Interviewer: The target is methyltransferase type 11 from Bacteroidota, possibly a single domain of it: MKTVKIFKTNVRNYKDVANIVTSLLIIYPSYKINFDLADGDNILRIEANQCEIDTDQIMQYMVSIGYSCEGIE

The starting minibinder is: GEEELEIAIRILREVMRRLEAEAKRRKMSEEELKALFDRLFEEVLRKNASEVDPDLRDWIEELAKNFVKLVVRRILARRKAQ

In silico complex, binder last:
Amino acid sequence: MKTVKIFKTNVRNYKDVANIVTSLLIIYPSYKINFDLADGDNILRIEANQCEIDTDQIMQYMVSIGYSCEGIE
Amino acid sequence: GEEELEIAIRILREVMRRLEAEAKRRKMSEEELKALFDRLFEEVLRKNASEVDPDLRDWIEELAKNFVKLVVRRILARRKAQ
């Protein structure tokens, strides 16, 4: 079954989006990752099919590189 | 572009794969893992130097600064889960 997690972040530019998505996809190649900066909500959406989402590591990573990251699903 | 992104992904995946392989062979501290990552990163970059112009190298280095944190944390977390 598919699992979806949504995170509110303070990432504000698409260069940082590209770097974050790239880093996460290298580690989690099976995740489907969308990062939406529209309307200033700065939403990171991760979808996994038939595997779990490593929520703690993703949140800890975002904080470690200087961003807030809070689950809202 | 897309070709540069593919090169960056391939290089960083190779570094990650090599670091994970060594981490299976022996226990390393966080500090040791980061040091090994840096050494492997330089080796893989050198091996692929013909595909990597200076601007691409700068970008890959920028990615690596934060990417190493993700990889090392993942290795340590998996060790604890076992």
């Amino acid at each position: 079954m598919k699992t979806v997690k949504i995170f509110k972040t303070n990432v504000r530019n698409y260069k940082d989006v590209a770097n974050i998505v790239t880093s996460l996809l290298i580690i989690y190649p099976s995740y489907k990752i969308n990062f939406d900066l529209a309307d200033g909500d700065n939403i990171l959406r991760i979808e996994a099919n038939q595997c779990e989402i490593d929520t703690d590591q993703i949140m800890q990573y975002m904080v470690s590189i200087g961003y807030s990251c809070e689950g809202i699903e | 572009g897309e070709e540069e992104l593919e090169i960056a992904i391939r290089i960083l995946r190779e570094v990650m794969r090599r670091l994970e392989a060594e981490a299976k062979r022996r226990k390393m501290s966080e500090e040791e893992l980061k040091a090994l990552f840096d050494r492997l990163f330089e080796e893989v970059l050198r091996k692929n130097a013909s595909e990597v112009d200076p601007d691409l190298r700068d970008w890959i280095e920028e990615l690596a600064k934060n990417f190493v944190k993700l990889v090392v944390r993942r290795i340590l977390a998996r060790r604890k889960a076992q």

Designer: All structures and binding effects here are computed, not measured, and may be mistaken.

Interviewer: The first candidate changes binder Arg13 to Ile, in helix 1, where the arginine rests against target Ile26. Would dropping it mean missing a better binder?

Designer: No, predicted binding declines. The candidate has no reliably placed complex, so its contacts can't tell us why.

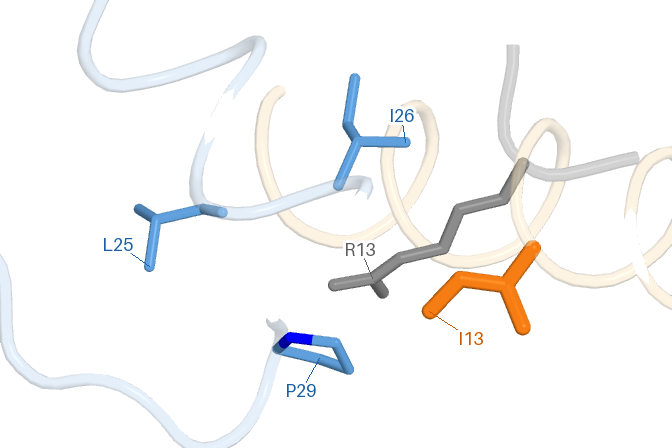
Binder Arg13 to Ile, with the old side chain gray, the new one orange, and target Leu25, Ile26 and Pro29 blue. Only one of the repeated predictions is pictured each time, with dashes for its possible hydrogen bonds; a bond that most other predictions lack is treated as absent in the text.

Interviewer: In helix 3, binder Arg73 lies against target Gln60. Is the effect of Arg73 to Leu positive, negative or null?

Designer: Positive for predicted affinity, so Leu73 is carried forward. It keeps the Gln60 contact and adds target Tyr61, whose ring probably suits a compact nonpolar neighbour.

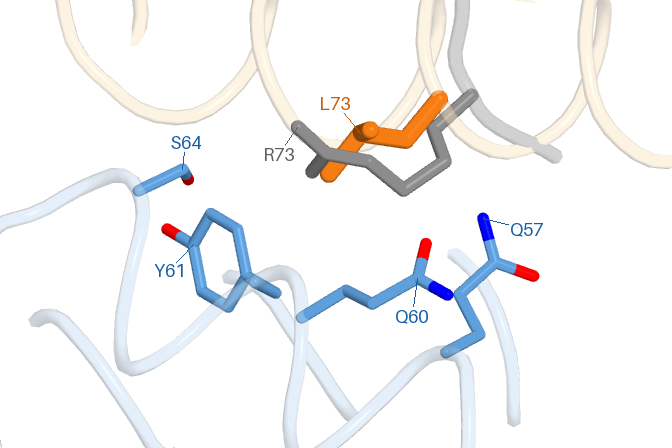
Binder Arg73 to Leu, with target Gln57, Gln60, Tyr61 and Ser64.

Interviewer: Binder Leu63, in helix 3, touches target Asn19 and Thr22. How does Leu63 to Tyr rank against the best design so far?

Designer: The design with leucine is predicted to bind more strongly. The candidate's placement is uncertain, so crowding by the larger ring is only a guess.

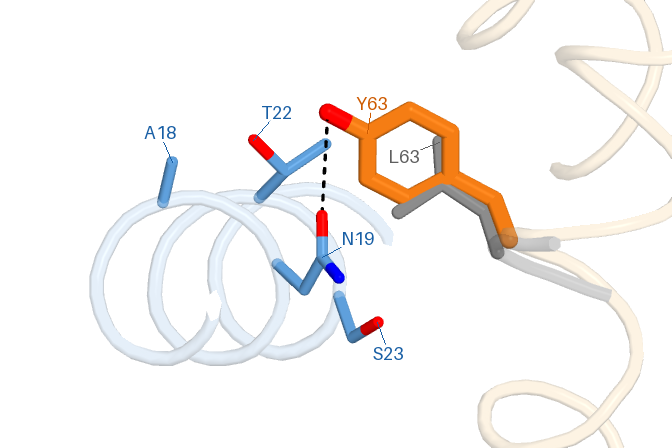
Binder Leu63 to Tyr, with target Ala18, Asn19, Thr22 and Ser23.

Interviewer: Binder Ile9, in helix 1, contacts target Ile26. Up, down or flat after Ile9 to Thr?

Designer: Modelled binding goes up, and Thr9 joins Leu73 in the best design so far. The smaller, more polar threonine still touches Ile26, so the contacts don't explain the gain.

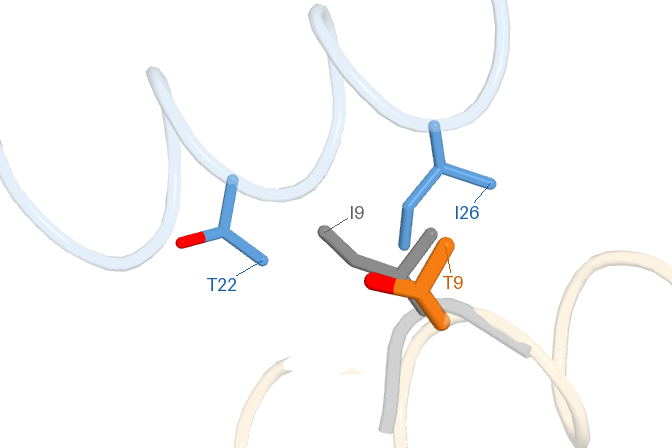
Binder Ile9 to Thr, with target Thr22 and Ile26.

Interviewer: Binder Leu73 sits against target Gln60 and Tyr61. If I skip Leu73 to Phe, do I miss an improvement?

Designer: No, predicted binding falls sharply. No dependable bound arrangement emerges; the rigid ring may be too bulky for a spot that accommodates leucine.

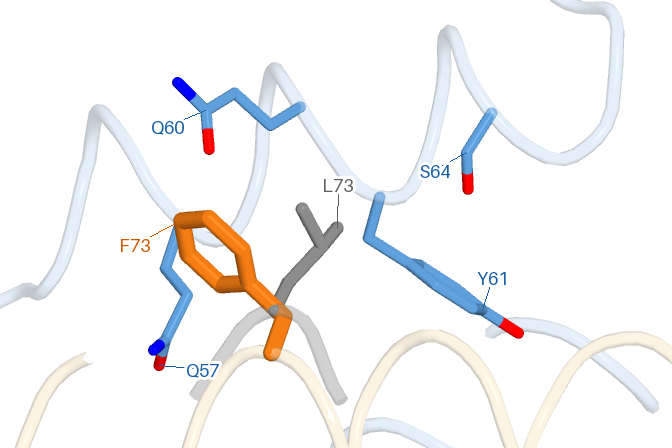
Binder Leu73 to Phe, with target Gln57, Gln60, Tyr61 and Ser64.

Interviewer: Binder Leu70, in helix 3, nestles among target Leu24, Ile27, Gln57 and Tyr61. What is the effect of Leu70 to Tyr on affinity?

Designer: Strongly negative, by prediction. Tyrosine hydrogen-bonds to target Tyr28 but loses Leu24. Binder Lys69 gains target Ile65, while binder Leu73 loses target Tyr61. The new bond apparently can't make up for the disturbed nonpolar packing.

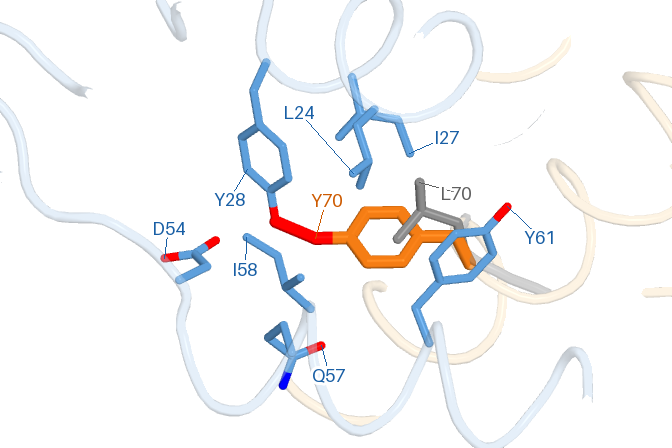
Binder Leu70 to Tyr, with target Leu24, Ile27, Tyr28, Gln57 and Tyr61.

Interviewer: Binder Arg74, in helix 3, leans on target Ile27. Which binds more strongly, Arg74 to Ser or the best design so far?

Designer: The best design so far, as computed. Serine only grazes target Gln57, and binder Arg13 loses its packing against target Ile26. Arginine's long carbon stem probably covers Ile27 in a way serine can't.

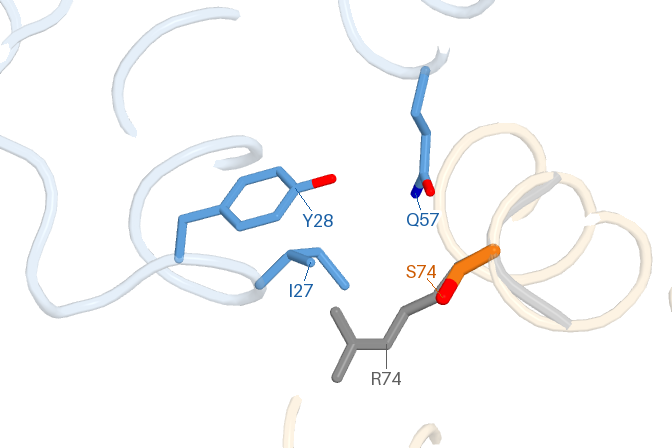
Binder Arg74 to Ser, with target Ile27, Tyr28 and Gln57.

Interviewer: Binder Trp59, in helix 3, hydrogen-bonds to target Asn19. Is binding up, down or flat after Trp59 to Leu?

Designer: Down, in the prediction. Leucine makes no lasting target contact. Binder Glu62 also loses its bond to Asn19, and binder Lys69 its packing against target Ser64. Leucine lacks tryptophan's reach and ring NH donor, which may account for the decline.

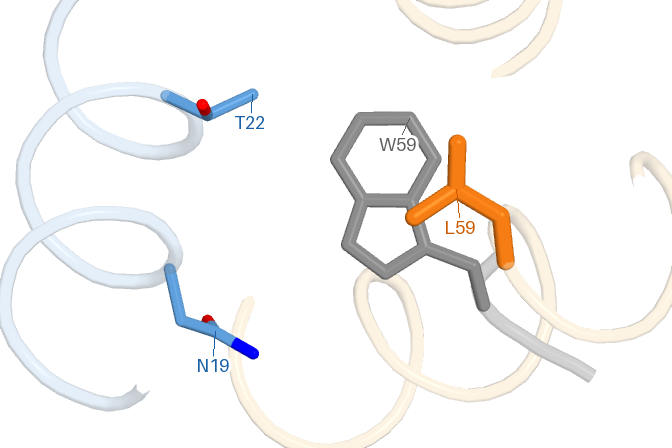
Binder Trp59 to Leu, with target Asn19 and Thr22.

Interviewer: Back to binder Leu70, among target Leu24, Ile27, Gln57 and Tyr61. Would leaving out Leu70 to Trp cost me a better binder?

Designer: No, it is expected to bind far more weakly. There is no trustworthy structure to inspect, though the double ring plausibly doesn't fit leucine's space.

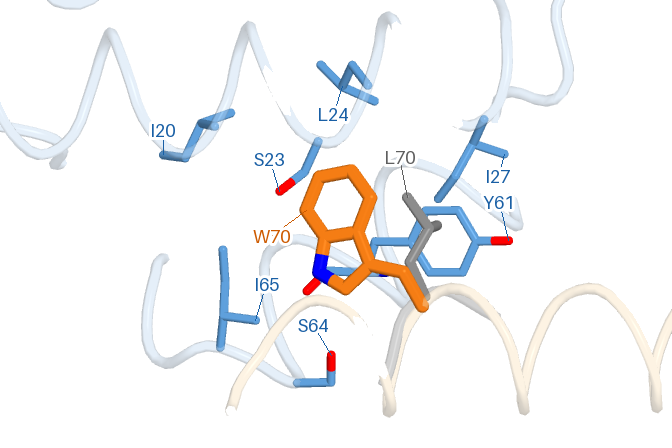
Binder Leu70 to Trp, with target Ser23, Leu24, Ile27 and Tyr61 among the residues drawn.

Interviewer: And binder Leu70 to Phe, starting from those same contacts: positive, negative or null?

Designer: Negative for modelled affinity. Phenylalanine keeps target Leu24, Ile27 and Tyr61 and trades Gln57 for Tyr28, while binder Lys69 stops packing against target Ser64. Since this ring is nonpolar too, shape seems to matter as well as hydrophobicity.

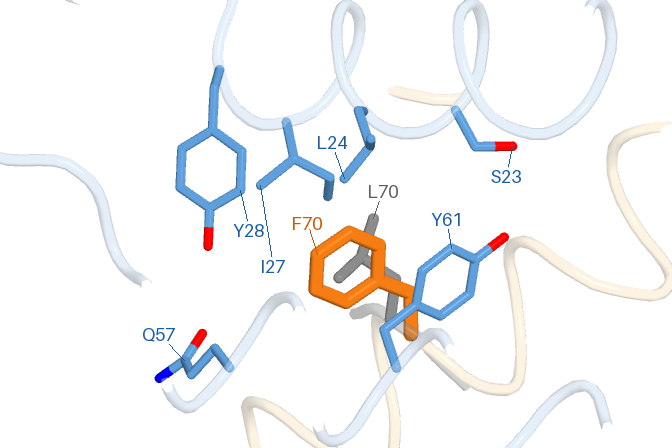
Binder Leu70 to Phe, with target Leu24, Ile27, Tyr28, Gln57 and Tyr61.

Interviewer: Binder Arg13 now both touches target Ile26 and hydrogen-bonds to its backbone. Rank Arg13 to Leu against the best design so far.

Designer: The arginine version is predicted to be stronger. Leucine still touches Ile26, but its side chain can't make the bond, and binder Trp59 and Glu62 lose theirs to target Asn19. With isoleucine also ranking lower, nonpolar contact alone looks insufficient here.

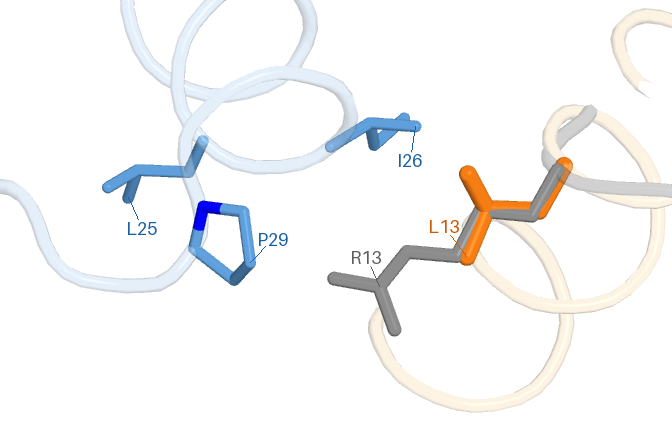
Binder Arg13 to Leu, with target Leu25, Ile26 and Pro29.

Interviewer: Binder Glu62, in helix 3, forms a salt bridge with target Lys15 and a hydrogen bond to target Asn19. Up, down or flat for Glu62 to Asp?

Designer: Predicted binding is about flat, so Glu62 stays. The shorter aspartate merely brushes Lys15, suggesting those polar links add little, perhaps because water competes for them.

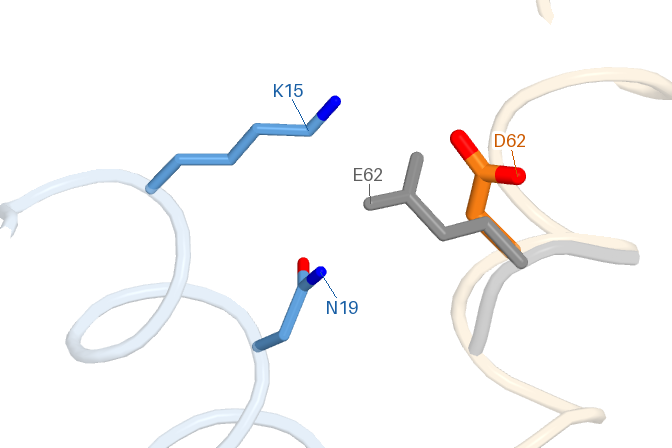
Binder Glu62 to Asp, with target Lys15 and Asn19.

Interviewer: Binder Lys69, in helix 3, lies against target Ser64 and hydrogen-bonds to its backbone. Do I miss a better binder by dropping Lys69 to Asn?

Designer: No, computed binding weakens. Asparagine keeps the Ser64 contact without the bond, probably because it is too short to reach the backbone oxygen.

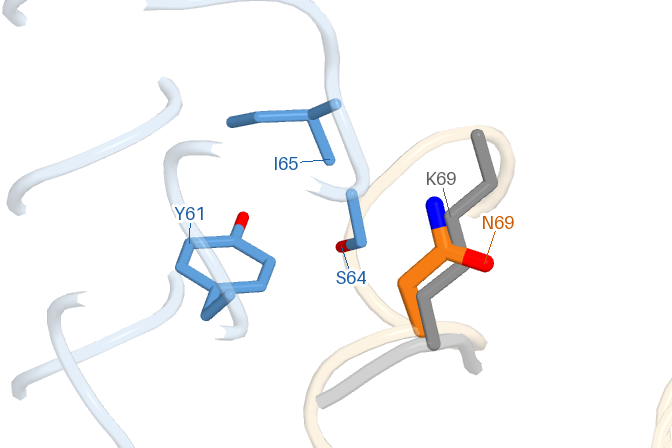
Binder Lys69 to Asn, with target Tyr61, Ser64 and Ile65.

Interviewer: Take binder Leu73 to Asp, where leucine meets target Gln60 and Tyr61. Is the effect positive, negative or null?

Designer: Negative, according to the prediction. Aspartate gives up both contacts and only skims target Gln57. A short, charged side chain is likely a poor cover for the tyrosine ring.

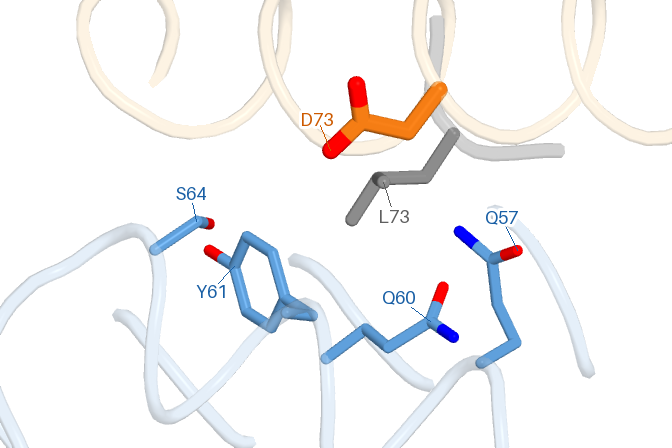
Binder Leu73 to Asp, with target Gln57, Gln60, Tyr61 and Ser64.

Interviewer: Binder Leu70 to His replaces the side chain touching target Leu24, Ile27, Gln57 and Tyr61. Which version binds more strongly?

Designer: The leucine version, by a wide predicted margin. Histidine hydrogen-bonds to target Tyr28 but loses Leu24 and Gln57. Binder Asn66 gains target Tyr61, and binder Lys69 loses its packing against target Ser64. As with tyrosine, a polar ring seems a poor exchange for contact with Leu24.

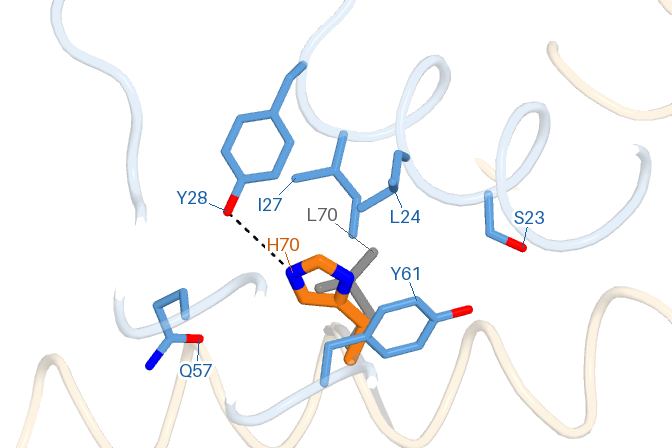
Binder Leu70 to His, with target Leu24, Ile27, Tyr28, Gln57 and Tyr61.

Interviewer: Binder Asn66, in helix 3, touches target Ile65. Up, down or flat after Asn66 to Phe?

Designer: Predicted binding goes far up, and the replacement is kept. Phe66 retains Ile65, adds target Asp16, Asn19 and Ile20, and makes a backbone hydrogen bond to target Tyr61. Binder Phe67 gains a backbone bond to target Ser23, and binder Lys69 shifts its packing from target Ser64 to Ile65. Binder Trp59 and Glu62 lose their bonds to Asn19, but burying the nonpolar patch at Ile20 and Ile65 probably outweighs that.

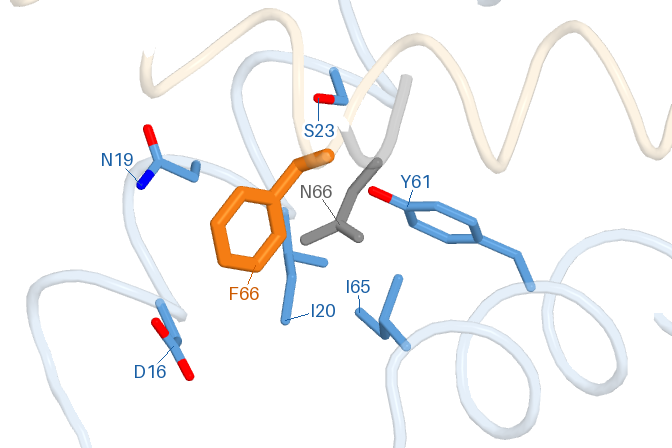
Binder Asn66 to Phe, with target Asp16, Asn19, Ile20, Ser23, Tyr61 and Ile65.

Interviewer: Which design is best overall?

Designer: The one combining Ile9 to Thr, Asn66 to Phe and Arg73 to Leu. Its interface is confidently modelled, and it is predicted to bind far better than the start: GEEELEIATRILREVMRRLEAEAKRRKMSEEELKALFDRLFEEVLRKNASEVDPDLRDWIEELAKFFVKLVVLRILARRKAQ

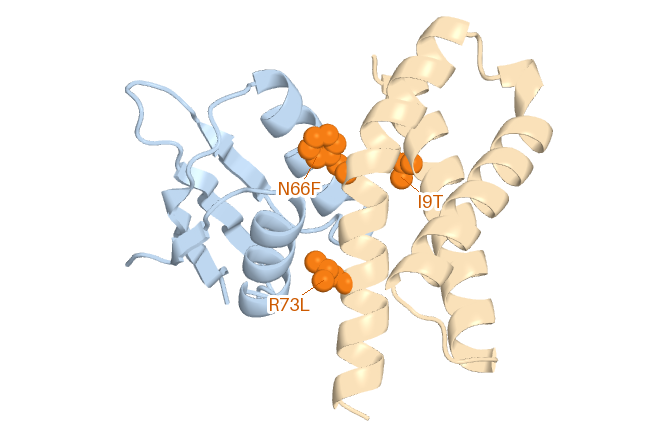
The final complex, with the target pale blue, the binder pale orange and the side chains that differ from the start as orange spheres.

Interviewer: What does this target want from a binder?

Designer: The predictions favor well-fitted nonpolar side chains along binder helix 3, laid against the target's helices. Binder Phe66 covers target Ile20 and Ile65, binder Phe67 meets target Ile26 and Ile27, and binder Leu70 fits among target Leu24, Ile27 and Tyr61. Leucine is also the preferred residue among those tried at binder positions 63 and 73. From helix 1, Thr9, Leu12 and Met16 cover target Ile26 and Ile27, though binder positions 12, 16 and 67 are untested.

Around that core, the predictions favor long side chains: binder Arg13 and Lys69 to bond with the target backbone, and Arg74 to reach target Ile27. Tryptophan beats leucine at binder position 59, at least before Phe66 is present, while position 62 tolerates either acid.

They disfavor shortening the binder's basic residues at 13, 69 and 74, placing aspartate at 73, and putting rings at 63, 70 or 73, even when a ring brings a new hydrogen bond. Of the positions tried, only 66 rewards a new aromatic side chain.